Designing a helical minibinder against an Azorhizobium DUF2019 protein

A tryptophan at the end of a helix is the most distinctive residue of this site on the DUF2019 domain-containing protein from Azorhizobium. The binder is a helical miniprotein of 90 residues. All structures and binding effects here are computed, not measured in experiments.

Target sequence: MPKLGKLQKLSTDELVALFIDVSLEMKRADDWLENGAYNRAYDKLDKVMAELQVRSGDGRYALLPLLTHPNIQVRLNAAVATLTLSAVATEAMQGIASLGYCSQAFSAKRMLRAIEEGTWKPT

Starting binder: MKEIIVKLKETAEEIQEEITEAIDELIEDPEISDEDREDLEKIREISELAFELLFLLFKYLANEPFDKKSDSDKEELIEAIEELKEALQQ

This is the structural model for those sequences.
Amino acid sequence: MPKLGKLQKLSTDELVALFIDVSLEMKRADDWLENGAYNRAYDKLDKVMAELQVRSGDGRYALLPLLTHPNIQVRLNAAVATLTLSAVATEAMQGIASLGYCSQAFSAKRMLRAIEEGTWKPT
Amino acid sequence: MKEIIVKLKETAEEIQEEITEAIDELIEDPEISDEDREDLEKIREISELAFELLFLLFKYLANEPFDKKSDSDKEELIEAIEELKEALQQ
């Protein structure tokens, strides 16, 4: 995994591309049960999202097209990042949860339950 | 050993996908009673909890020797076990 540079120098389009790349790293790590690699990629994803969030007009809106990406981990990560921005993110998360058979579906179901119960509040 | 556990996870995903699809087909039958629908939804929830617990166990087995598991990893497993037990008692 390459070391993160200064995210502030990247364009919004470059940050979206990095968001996809890190999400794919998470999917590979999940497939191979590589918990350390998964957690390191997750930390990178958080930094990319935080940089997008502080951009004018909230750069996370640029992640909305990823809600229909062919990779399920990209869809899940984009849904989480945009829950407060669009009801379509909640719908995407519900669709992932309804699959019922994979890590991402289980995660989506637990996040939706936590929101419903008030134990987790997306930012 | 890890490669075997990865294959077991892949197989478990295929099995759970088939279970989920079979339950969903039964729920979509327009002649299903409300009581049968509720029962099938409960079975689906139990199946999902059981497979989620199984995947958590696979993650534990694949990554660290048993004696090096963190307290938070062990608590996560215990919580998943308790949730499944609660669902079975409904």

That tryptophan is target W32, followed by a loop containing L33. A second stretch of the target, S98 to R113, supplies the aromatics Y101 and F106 and the basic residues K109 and R110. The binder meets both mainly through helices 1 and 2. Each round changes the baseline, meaning the best design so far, and is compared with it.

1. E45→H with L49→I is predicted to be neutral. Both are in binder helix 2. H45 replaces a salt bridge to target K109 with a hydrogen bond, and I49 gives up a faint contact with target R110. Binder E48 still pairs with K109, which may make the charge at position 45 dispensable. The baseline stays.

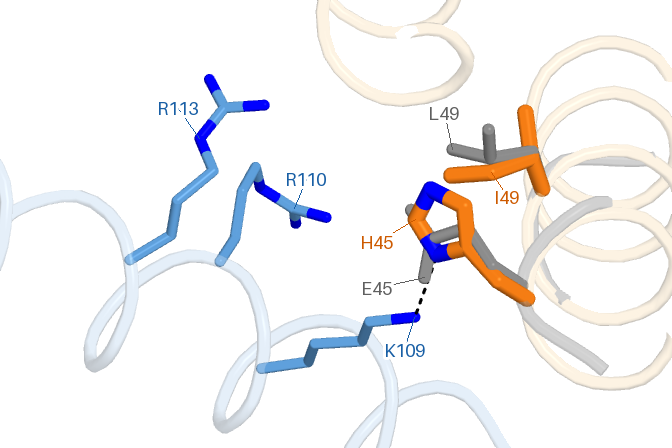
E45→H and L49→I near target K109, R110 and R113, with old side chains gray, new ones orange and target residues blue. Throughout, dashed lines are the polar contacts of just the one model drawn; a bond that most other predictions lack is treated as absent in the text.

2. K9→A with R44→L is a large predicted loss, and the model cannot place the binder reliably. In the baseline, K9 on helix 1 forms a salt bridge with target D30, hydrogen bonds to the D30 backbone and to S103, and rests against L33. R44 on helix 2 hydrogen bonds to the target S98 backbone. Neither replacement side chain can make such polar contacts, though their shares of the loss are unknown. Both are dropped.

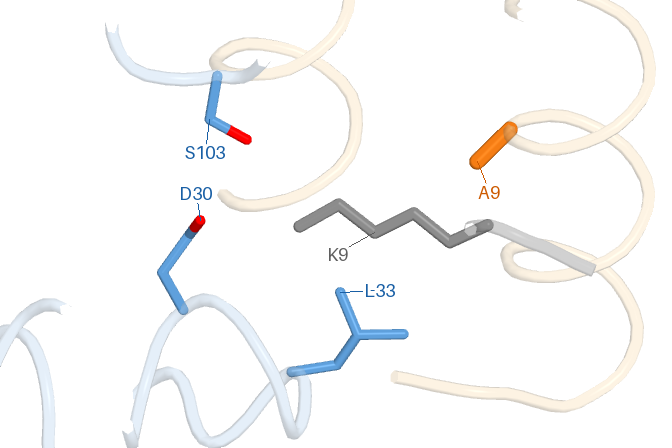
K9→A laid onto the earlier design's pose, with target D30, L33 and S103.

3. K2→R with E17→K is computed to be favorable. On helix 1, K2 hydrogen bonds to the target W32 backbone, touches L33 and forms a salt bridge with E34. R2 gives up the side-chain contacts but bonds to the backbones of both W32 and L33, plausibly because its guanidinium group can span neighboring carbonyls. K17 lies against target Y101 as E17 does, and binder E13 gains contact with target C102. Either substitution could be responsible, and both enter the baseline.

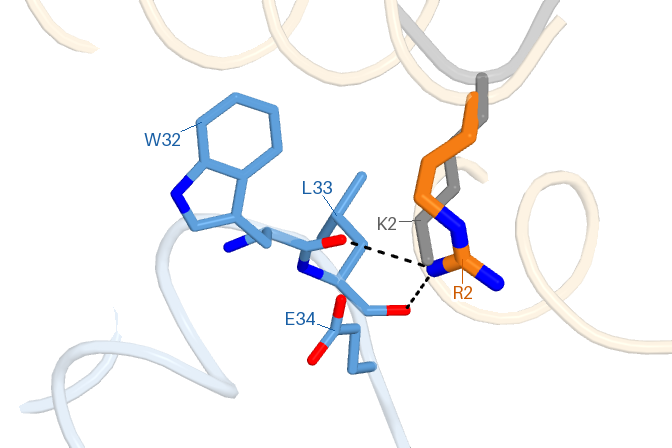
K2→R beside target W32, L33 and E34.

4. V6→Y with Q16→M, both on helix 1, is predicted to be strongly deleterious. V6 nestles against target W32 and L33, whereas Y6 contacts D31 and W32. Binder I5 also loses L33, and K9 loses its bonds to target D30, suggesting that the ring crowds its neighbors. M16 still touches target Y101 but lacks the amide with which Q16 bonds to the G100 backbone. Neither is kept.

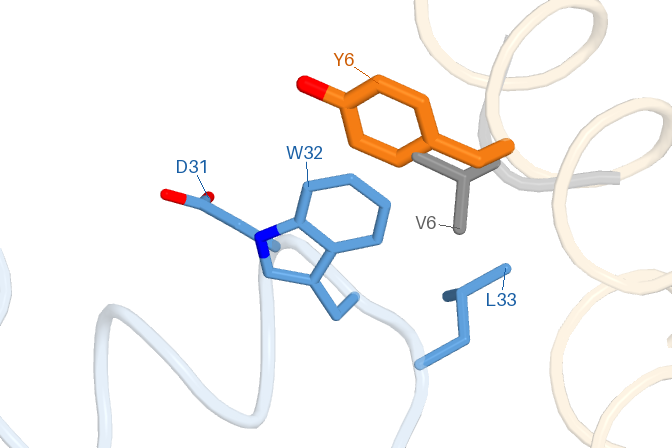
V6→Y with target D31, W32 and L33.

5. K9→H with E48→K is computed to be highly unfavorable, leaving no trustworthy model of the complex. Histidine is shorter than lysine and mostly uncharged, so it is probably a poor partner for target D30. On helix 2, E48 lies against target G100 and pairs with K109, where a lysine would bring like charges together. Either could explain the result, and the baseline is unchanged.

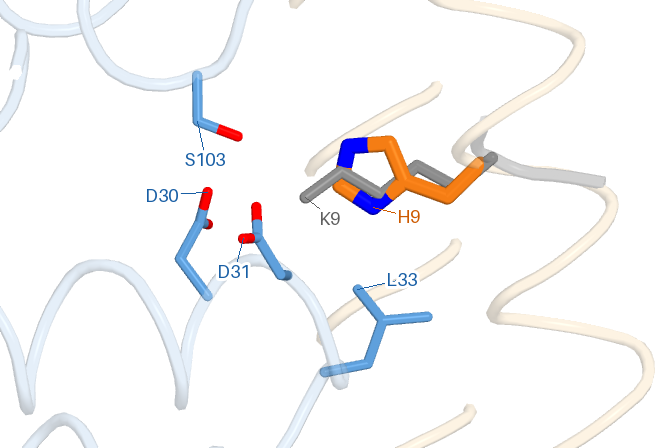
K9→H overlaid on the earlier design's pose, near target D30, D31, L33 and S103.

6. T20→I with F51→T gives a predicted gain. On helix 2, F51 only grazes target F106, while the smaller T51 settles against it, perhaps because it leaves the target's ring more room. On helix 1, T20 brushes target S98, L99 and G100, and I20 brushes just the latter two, so the contacts show no obvious benefit there. The pair is carried forward, with neither singled out as the cause.

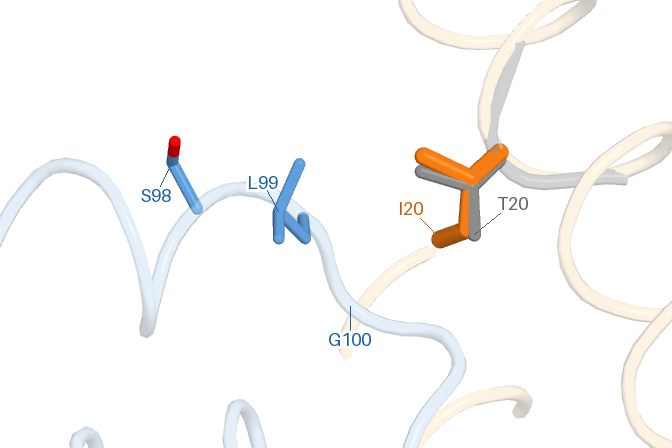
T20→I next to target S98, L99 and G100.

7. I5→A with E52→P is predicted to be very harmful. I5 on helix 1 covers target L33, while E52 on helix 2 lies against target F106 and forms a salt bridge with R110. Neither replacement holds a contact, and proline is likely to distort the helix. The binder shifts, breaking the bond from its R2 to target W32 and the bridge from its E83 to R110. Both are discarded.

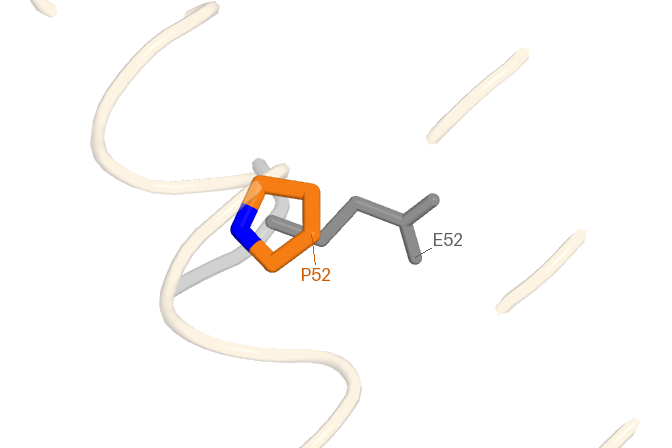
E52→P, with the old binder laid onto the new pose and no target residue close enough to draw.

8. E18→A with E41→K is predicted to be harmless. These positions, on helices 1 and 2, make no lasting contact with the target before or after, which probably explains why removing one charge and reversing another matters so little. The baseline stands.

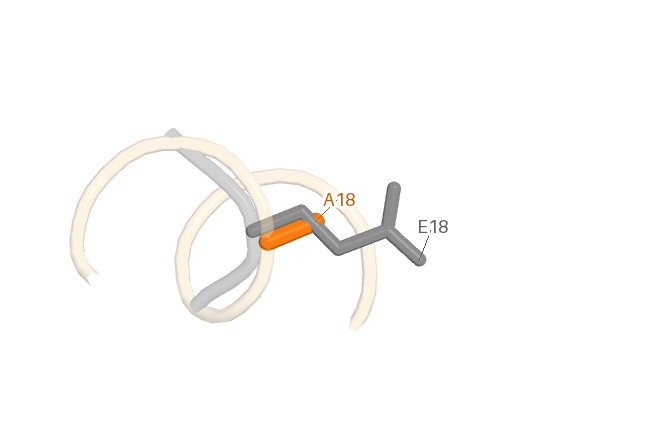
E18→A, with no target residue near enough to show.

9. E18→A with D73→E makes no appreciable predicted difference. A18 again stays clear of the target. On helix 3, the longer E73 reaches target N35 with a hydrogen bond that D73 does not make. Such a bond may do little more than replace one to water. Neither substitution is adopted.

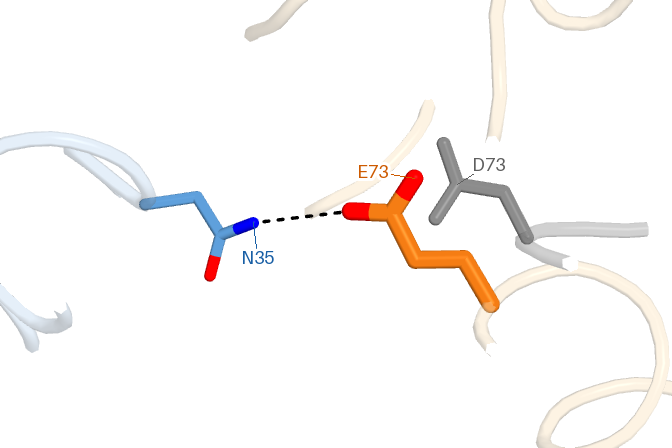
D73→E beside target N35.

10. For L57→I with D73→E, the computed effect is neutral. Position 57 on helix 2 is out of contact with the target in either form. E73 again bonds to target N35, while binder N63 stops leaning against that residue. The extra bond once more comes with no net benefit, and the baseline remains.

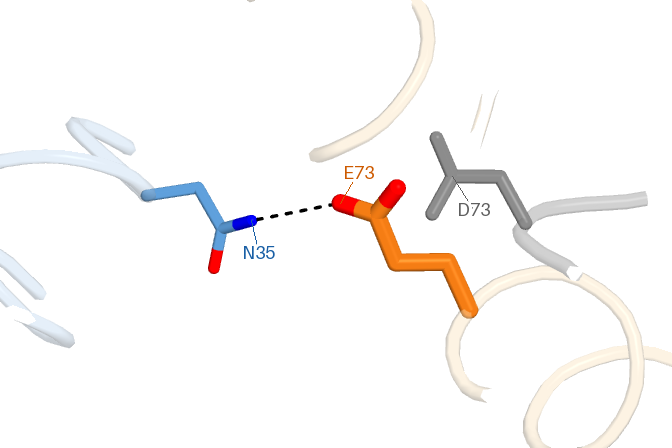
D73→E and target N35.

11. E52→D with A62→S, both on helix 2, is predicted to be neutral. D52 retains contact with target F106 and the salt bridge to R110, although binder E83 loses its own bridge to R110. S62 keeps alanine's contact with target L33 and adds hydrogen bonds to the L33 backbone and N35, while binder N63 loses its backbone bonds there. This looks like an even trade, and it is not taken up.

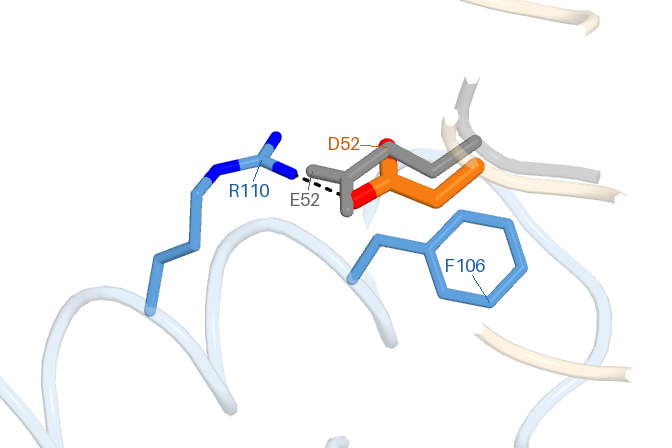
E52→D with target F106 and R110.

12. K59→F with E83→T comes out as neither a predicted gain nor a loss. F59 on helix 2 keeps lysine's contact with target N35 and adds L33. T83 on helix 3 gives up the salt bridges to target R110 and R113. Either both changes are minor, or the added hydrophobic contact offsets the lost charge pairing. The baseline is retained.

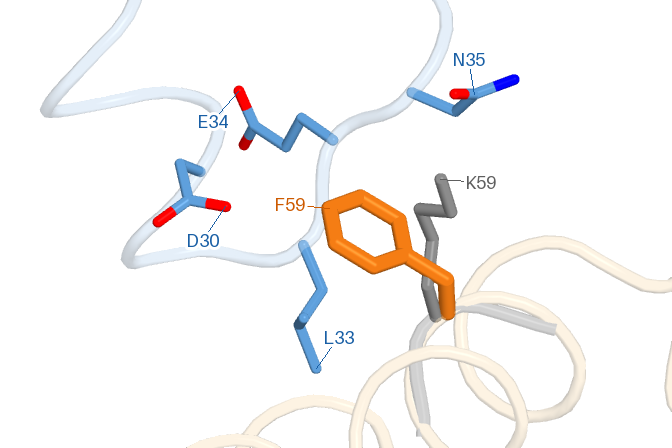
K59→F near target D30, L33, E34 and N35.

13. E52→D with F55→T is computed to be unfavorable. On helix 2, F55 spans target C102 and F106, but T55 reaches only F106, and D52 switches its salt bridge from target R110 to K109. Binder Q16 loses its bond to target G100, and binder E13 moves near the like-charged target D30. Since D52 is tolerated in round 11, losing the ring is the likelier cause, though it is not tested alone. Neither is kept.

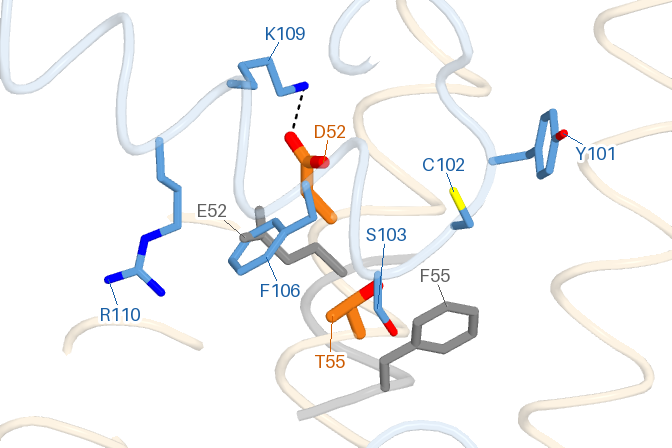
E52→D and F55→T among target Y101, C102, S103, F106, K109 and R110.

14. R2→T with I20→T is a predicted loss. On helix 1, T2 only skims target W32, apparently too short for arginine's backbone hydrogen bonds. T20 touches target L99 and G100 as lightly as I20 does. Binder Q16 and N63 also lose backbone bonds to the target, and E52 takes over target K109 from E48. The contacts point toward position 2, but the reversion at 20 may contribute. R2 and I20 stay.

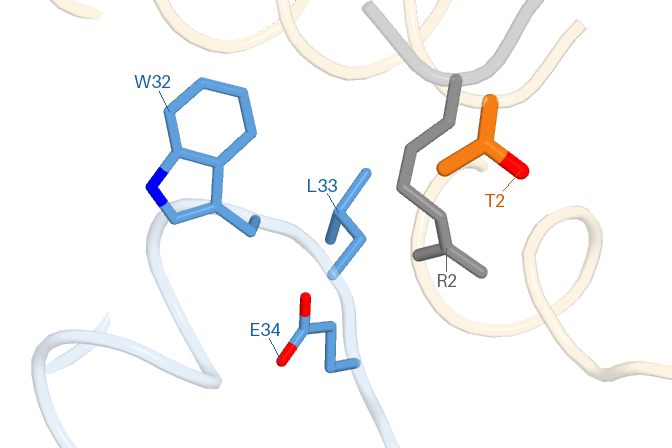
R2→T beside target W32, L33 and E34.

15. E3→L with F58→M is predicted to be harmless but no help. L3 on helix 1 adds a hydrophobic contact with target W32, and M58 on helix 2 grazes target L33 just as F58 does. Binder K9 loses its bond to target S103, as in round 1, again without a net cost. The baseline holds.

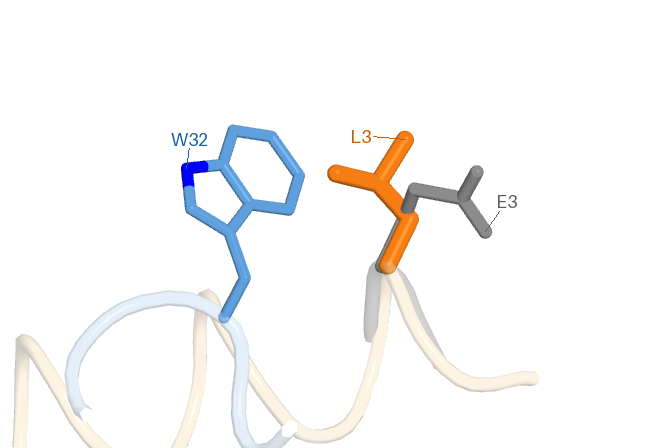
E3→L next to target W32.

16. E52→P with K59→D is predicted to be severely deleterious, and no dependable binding arrangement emerges. Proline again removes the acid that pairs with target R110 and probably disrupts helix 2. D59 replaces a lysine that lies along target N35 and could bring a negative charge near target D30 and E34. Both P52 variants fare badly, but each carries a second change. These substitutions are dropped.

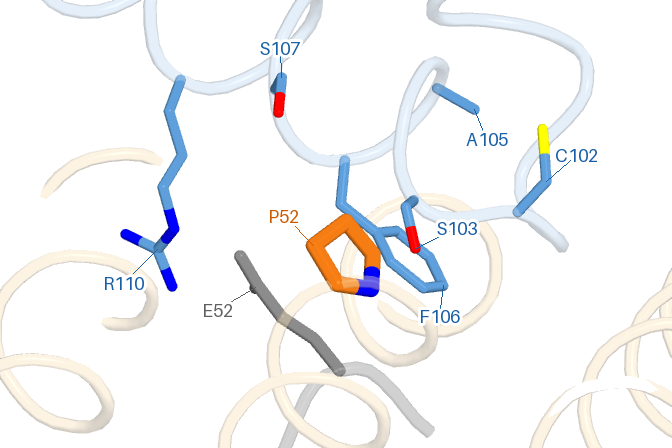
E52→P laid onto the earlier design's pose, with target residues including F106 and R110.

The best design overall is the one from round 6, carrying K2→R, E17→K, T20→I and F51→T. It is predicted to bind better than the start, with a confidently modelled interface.

Final binder: MREIIVKLKETAEEIQKEIIEAIDELIEDPEISDEDREDLEKIREISELATELLFLLFKYLANEPFDKKSDSDKEELIEAIEELKEALQQ

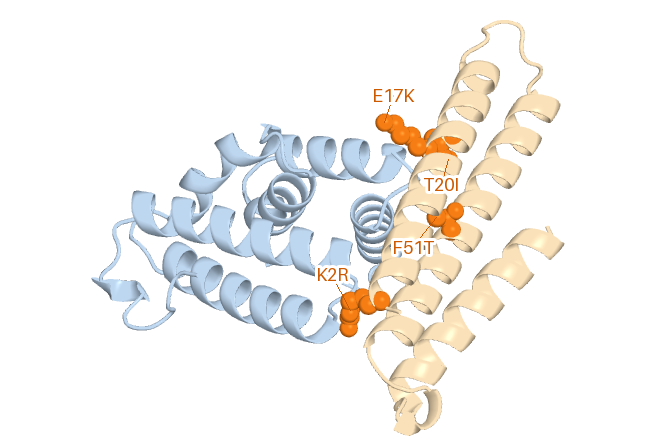
The final complex, with the target pale blue, the binder pale orange and side chains that differ from the start as orange spheres.

What does this target want? All substitutions come in pairs, so single-position preferences are inferences. Around target W32 and L33, the predictions favor arginine at binder position 2 for backbone hydrogen bonds, aliphatic side chains at 5 and 6, and lysine at 9 to pair with target D30. A small residue at 62 and a hydrogen-bonding N63 flank the same loop.

Along the second stretch, they favor side chains that bond to the target backbone, as Q16 and R44 do, an aromatic at 55 and a compact T51 against target F106, and acids at 48 and 52 facing target K109 and R110. I20 and K17 belong to the favored pairs, though their contacts do not explain why.

The predictions argue against shortening binder residues 2, 5, 9 or 55, a bulky ring at 6, a positive charge at 48 and proline in helix 2. Extra contacts at the rim, from positions such as 3 and 73, bring no predicted gain.